# Nanobody design review: a GntR-family transcriptional regulator from Caldicellulosiruptor

Target sequence: MIEFNPNVPIYLQVLEYLKKQIISGKIRPGEKLPSVREMAQKFNINPNTAQRVFQELEREGLSKTERGIGNFVTSDTKLIHDLKEKMAEKIIEDFILAMKEIGYDQQEILNLLNEKLNGEE

Starting nanobody, numbered sequentially along the chain: QVQLQESGGGLVQAGGSLRLSCAASGSNFSTRDYGWYRQAPGKEREFVATIKDDGNTYYADSVKGRFTISRDNAKNTVYLQMNSLKPEDTAVYYCAVGSLFFRLVFGGRLYWGQGTQVTVSS

Modelled complex:
Amino acid sequence: MIEFNPNVPIYLQVLEYLKKQIISGKIRPGEKLPSVREMAQKFNINPNTAQRVFQELEREGLSKTERGIGNFVTSDTKLIHDLKEKMAEKIIEDFILAMKEIGYDQQEILNLLNEKLNGEE
Amino acid sequence: QVQLQESGGGLVQAGGSLRLSCAASGSNFSTRDYGWYRQAPGKEREFVATIKDDGNTYYADSVKGRFTISRDNAKNTVYLQMNSLKPEDTAVYYCAVGSLFFRLVFGGRLYWGQGTQVTVSS
């Protein structure tokens, strides 16, 4: 169950959660998505909000509606791969901003990352 | 460090329009996501709109159809065009930089400007 931030539209929060599930492979290319009603029940949200999420997914090309059948995740694995790479770049950019805010310079960030990645293993 | 400077706020009558600007300093403007938030007296800061580096936009339901977020990568500036203004839109409007995905999914932070006051009289 997603715990929603009350100051951000619920449809955006569900949308970004689903994108994470798609890029991680937990929701597979071409997979049938739940119906609007099933989505609303799963996330404990208004059916109109669930409909908005599907509309935004389709607008971004991540899903398509097959009339009378349901909603499906795109089968375009290149698009999903490109989305994953773009989101990784955004995570790195935000990480660098946060590290610099607390006083780390470029070399210190690199050194700490190397330590943490090697030290984990 | 990115610095954000909002401008264009002021007093306007209901039904009127304002255009807010947010000048962003620093490198990498074109690869970053930006947004507008607002805070009315006695209320928490709430989402208004966001624009991603690919140009995709998202809006709060209360402003969709009336407000338009845009960006000019050549001028390192983000805009919020506010039409059909209502007294309920009265707030301090803040420009923000940062990925909404990172904030919502990983608890990441947004970085804020100083804000510009918008007052809509009836």

Every structure and binding verdict here comes from prediction, not measurement.

## Round 1: N56->L

If N56->L is introduced, the predicted verdict is improved binding. In CDR2, N56 only grazes target R59, whereas leucine rests against target E60. Nonpolar contact with the glutamate's carbon stem may explain the gain, which comes despite lost salt bridges from binder K52 and R109 to target E16 and E101, respectively. This variant becomes the current lead.

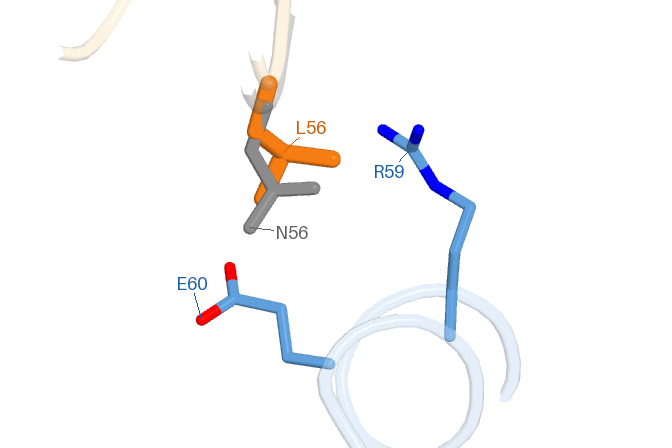
N56->L beside target R59 and E60, with the old side chain in gray, the new one in orange and target residues in blue. Only one of the repeated predictions is pictured each time, with dashes for its possible hydrogen bonds; the discussion ignores those that don't recur across predictions.

## Round 2: R32->Q + V105->L

R32->Q + V105->L gives a binder predicted to be far poorer than the current lead. Beforehand, R32 in CDR1 brushes target E93 and L97, and V105 in CDR3 lies against target E16 and K20. The variant cannot be placed reliably on the target, so there are no new contacts to interpret and neither swap can be blamed alone. Both are dropped.

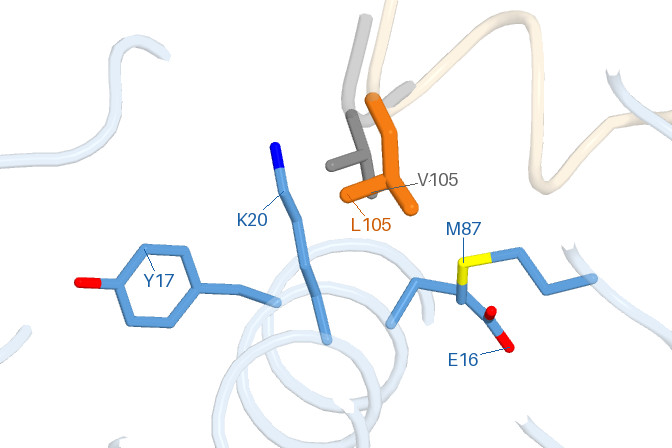
V105->L with target E16, Y17, K20 and M87.

## Round 3: F102->I

Following F102->I, the modelled complex shows essentially unchanged binding. Isoleucine at this CDR3 position keeps phenylalanine's contacts with target I91 and D94 and adds K90, suggesting that the ring is dispensable. The salt bridges lost in round 1 return, while other contacts go, including the backbone hydrogen bond between binder S99 and target D94. The current lead keeps F102.

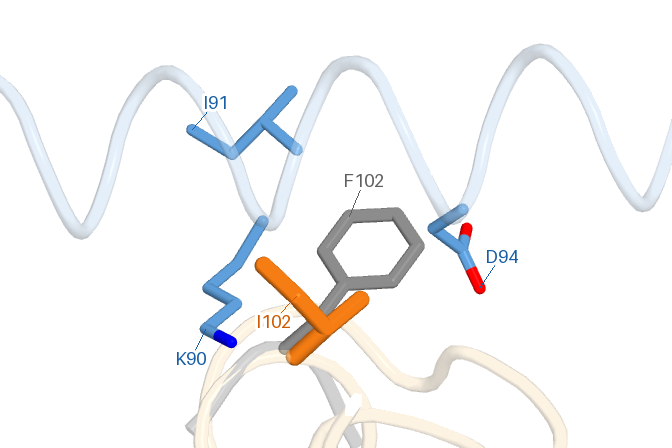
F102->I with target K90, I91 and D94.

## Round 4: F102->S + V105->L

With F102->S + V105->L introduced, binding is predicted to improve. S102 trades packing against target I91 and D94 for a hydrogen bond to D94. The longer L105 keeps target E16 and K20 and also reaches Y17, while binder K52 regains its salt bridge to target E16.

Either CDR3 swap could supply the gain, and both enter the current lead. Since L105 is accommodated here, R32->Q becomes the likelier cause of the round 2 result, though it is never tested alone.

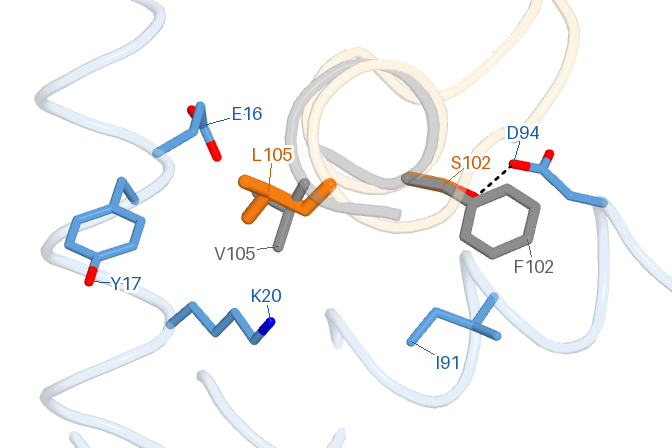
F102->S + V105->L with target E16, Y17, K20, I91 and D94.

## Round 5: T31->K + Y58->N

T31->K + Y58->N is expected to make a poorer binder than the current lead. In CDR1, T31 hydrogen-bonds to target E93, which lysine hardly reaches despite its complementary charge. In CDR2, Y58 covers target L12, L15 and E56 and hydrogen-bonds to E60; the smaller asparagine manages only L12 packing and a hydrogen bond to E56. Both positions lose contact, so either may be responsible. Neither swap is kept.

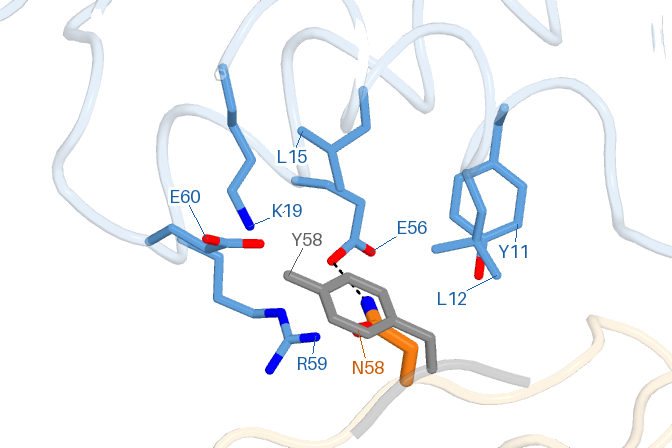
Y58->N with target Y11, L12, L15, K19, E56, R59 and E60.

## Round 6: F101->A

Following F101->A, the complex shows improved predicted binding. The CDR3 phenylalanine lies against target K20, M87 and I91, whereas alanine touches E16. Binder L105 and F106 now both reach target M87, so removing the ring plausibly lets its neighbours settle in. The hydrogen bond from binder T31 to target E93 and the salt bridge from binder K52 to target E16 are lost. A101 joins the current lead.

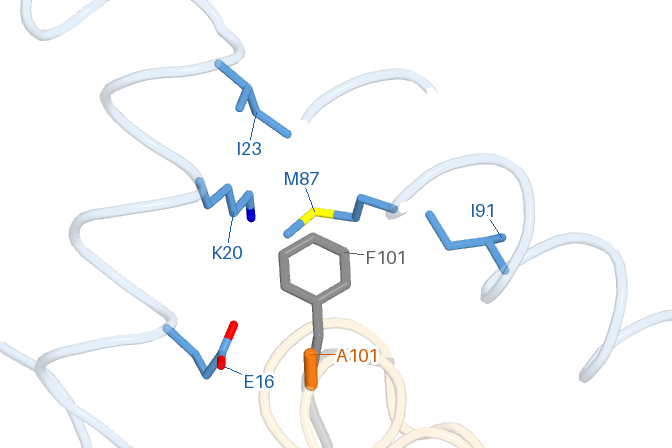
F101->A with target E16, K20, I23, M87 and I91.

## Round 7: S99->Q

If S99->Q is introduced, the computed verdict is severe impairment. S99 in CDR3 sits against target K90, but glutamine finds no lasting partner and the nanobody shifts position. Binder D33 loses its salt bridge to target K90, and binder Y37 replaces E44 in hydrogen bonding to target N7. The site may simply lack room for a longer side chain. S99 stays.

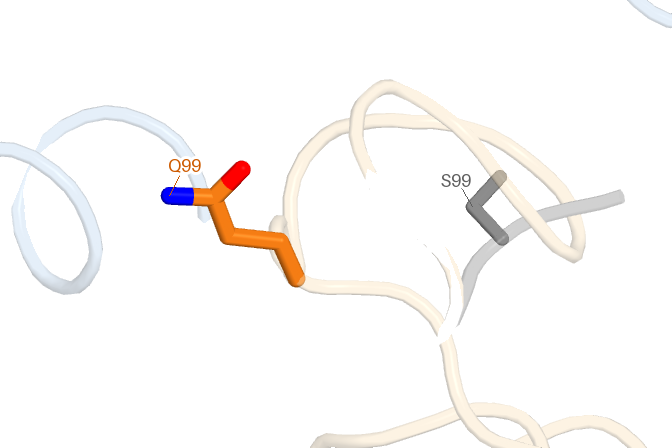
S99->Q with the old binder laid onto the new pose and no target residue near enough to draw.

## Round 8: T31->V

T31->V leaves the binder predicted to be on par with the current lead. By now this CDR1 residue engages target K90 through a backbone hydrogen bond, which the similarly sized valine preserves. The threonine hydroxyl appears to add little in this setting. The swap is not carried forward.

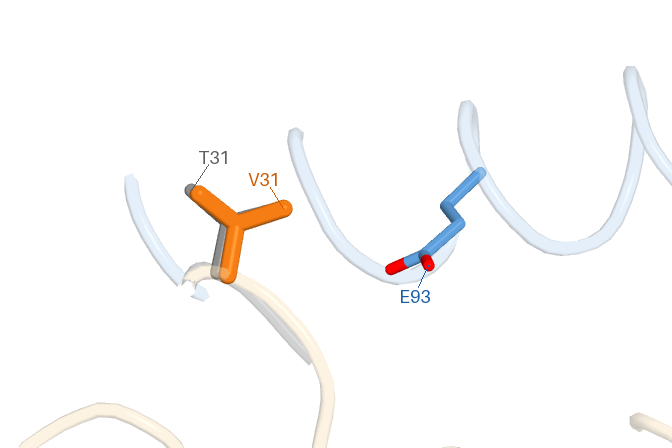
T31->V with target E93.

## Round 9: G108->N

Following G108->N, the modelled complex shows impaired binding. G108 in CDR3 skims target D94, while asparagine holds no consistent contact. Binder V2 and V97 gain packing against target L97, but binder A101 and L105 both lose target E16. Glycine may permit a loop shape that a side chain disturbs. G108 is retained.

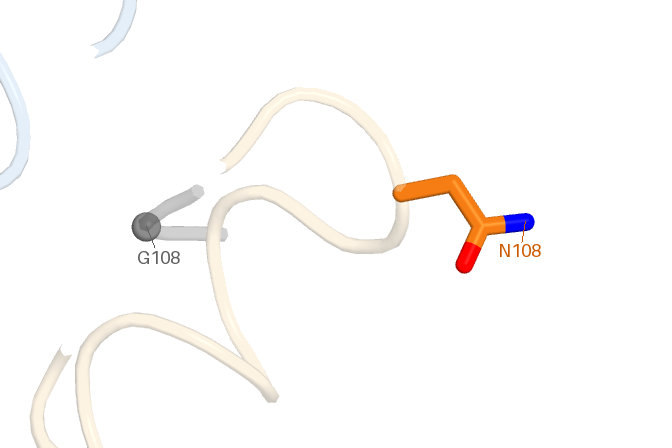
G108->N with the old binder superimposed on the new pose and no target residue within drawing range.

## Round 10: R109->F

With R109->F introduced, binding is predicted to weaken. This CDR3 arginine forms a salt bridge with target E101, whereas phenylalanine leans on target A98. Binder Y111 gains packing against target E101, and binder F106 loses target M87. The new nonpolar contact apparently does not repay the lost charge pair, and R109 stays.

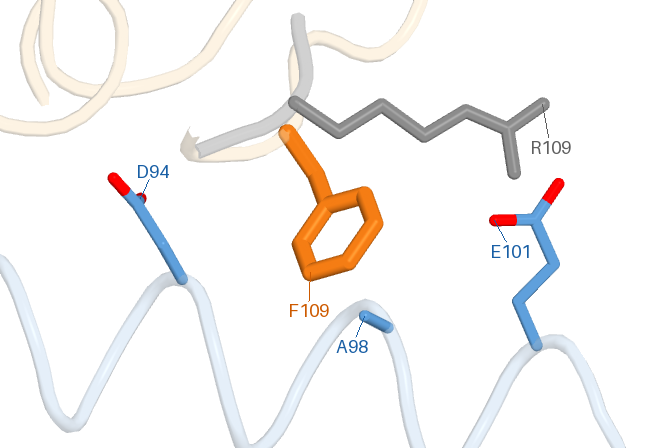
R109->F with target D94, A98 and E101.

## Round 11: D54->W

D54->W is expected to make a far poorer binder than the current lead. Tryptophan at this CDR2 position still touches target K86 but cannot replace aspartate's salt bridge to it. CDR3 suffers too: L105 and F106 lose target M87, and Y111 loses its hydrogen bond to target E101. Both the missing charge and the added bulk may contribute. The swap is discarded.

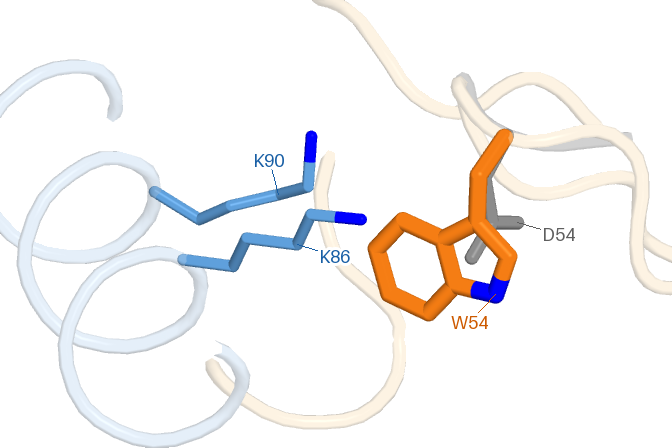
D54->W with target K86 and K90.

## Round 12: L100->P

Following L100->P, predicted binding falls sharply. L100 in CDR3 has only glancing contact with target V8 and L12, yet the proline variant yields no dependable binding arrangement. Those light contacts do not explain so large a loss. Proline restricts the backbone and removes an amide hydrogen, so a distorted loop is one possibility. L100 remains.

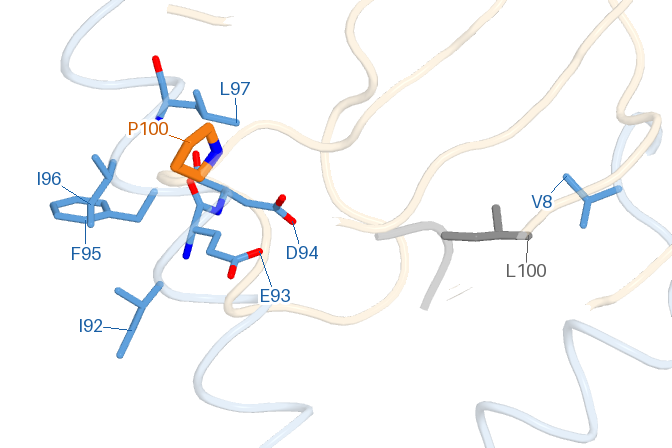
L100->P laid onto the earlier design's pose, with target V8, I92, E93, D94, F95, I96 and L97.

## Round 13: K52->E

If K52->E is introduced, the predicted verdict is improvement. In the current lead, this CDR2 lysine sits near the like charge of target K19 and no longer pairs with target E16. Glutamate instead forms salt bridges with target K86 and K90. Binder Y58 also gains a hydrogen bond to target K19, and binder R32 a salt bridge to target E93.

These gains seem to outweigh the new like-charge approaches of binder E52 to target E16 and binder D53 to target E89. E52 is carried forward.

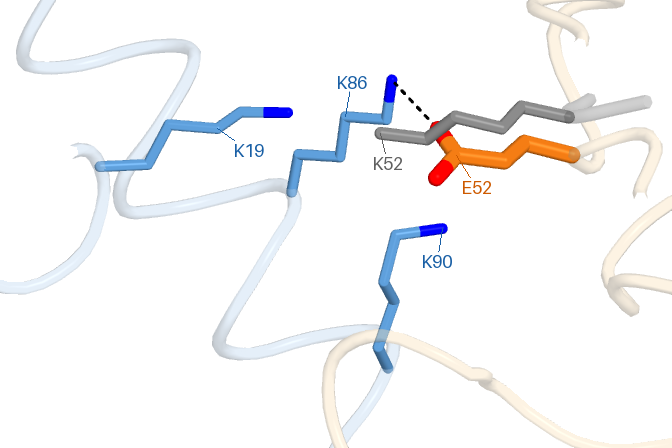
K52->E with target K19, K86 and K90.

## Round 14: S102->I + L104->I

S102->I + L104->I gives a binder predicted to be better than the current lead. I102 exchanges serine's hydrogen bond to target D94 for packing across K90, I91 and D94. I104 keeps target V8 and Q13 and adds L12 and E16. Broader CDR3 packing is a reasonable explanation, although the credit cannot be divided between the swaps. Both are kept.

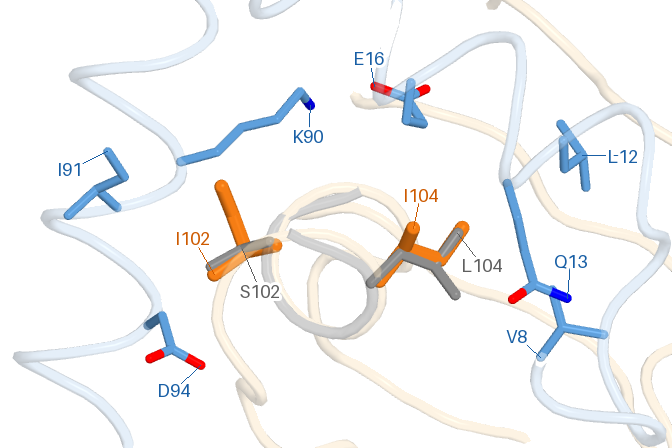
S102->I + L104->I with target V8, L12, Q13, E16, K90, I91 and D94.

## Round 15: Y58->N

Following Y58->N, the modelled complex shows impaired binding. The CDR2 tyrosine lies against target L12, L15 and E60 and hydrogen-bonds to K19 and E60. Asparagine keeps only L12 and adds a hydrogen bond to target Y11. Unlike round 5, this isolates the swap, and it suggests that the site favors tyrosine's reach, broad ring and polar tip. Y58 stays.

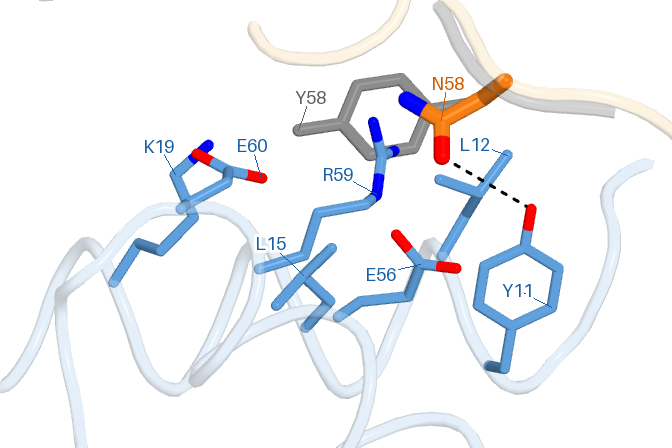
Y58->N among target Y11, L12, L15, K19, E56, R59 and E60.

## Combined swaps: K52->E + N56->L + F101->A + F102->I + L104->I + V105->L

The best design overall is the lead from round 14. It is predicted to bind far better than the starting nanobody, and its interface is modelled with confidence.

Final sequence: QVQLQESGGGLVQAGGSLRLSCAASGSNFSTRDYGWYRQAPGKEREFVATIEDDGLTYYADSVKGRFTISRDNAKNTVYLQMNSLKPEDTAVYYCAVGSLAIRILFGGRLYWGQGTQVTVSS

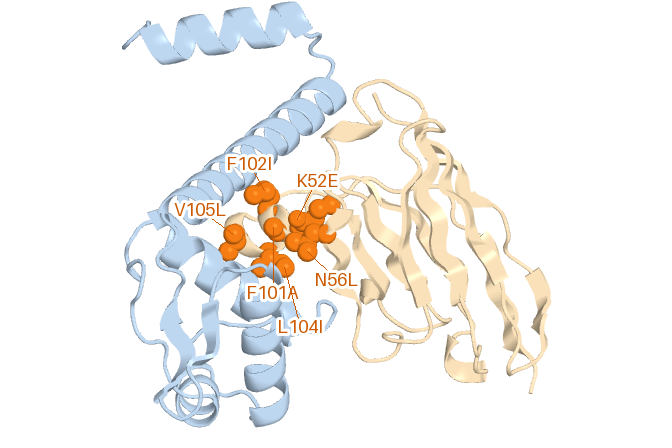
The whole final complex, with the target in pale blue, the binder in pale orange and side chains that differ from the start as orange spheres.

## What this target wants from a binder

The predictions favor acidic side chains facing target K86 and K90, supplied by binder D33, E52, D53 and D54. On the same stretch of target, E93 and E101 pair with binder R32 and R109, and binder Y111 covers target L97 and E101. Around target L12, L15 and E60, the favored binder residues are tyrosine at 58 and leucine at 56. Framework E44 and F47 hold target N7, and framework D61 pairs with target R52, though no swap tests these contacts.

In CDR3, the models favor small residues at 99 and 101, glycine at 108, and aliphatic side chains at 102, 104 and 105 spread across the target helices bearing E16 and I91. Those aliphatic gains come only from paired swaps, and position 102 accommodates several chemistries.

The predictions argue against replacing binder D54 or R109 with aromatics, shortening Y58 to asparagine, and placing glutamine at 99, proline at 100 or asparagine at 108. Glutamine at 32 is also suspect. Light contact with the target does not make a binder position safe to change, probably because such residues can shape the loop that presents the others.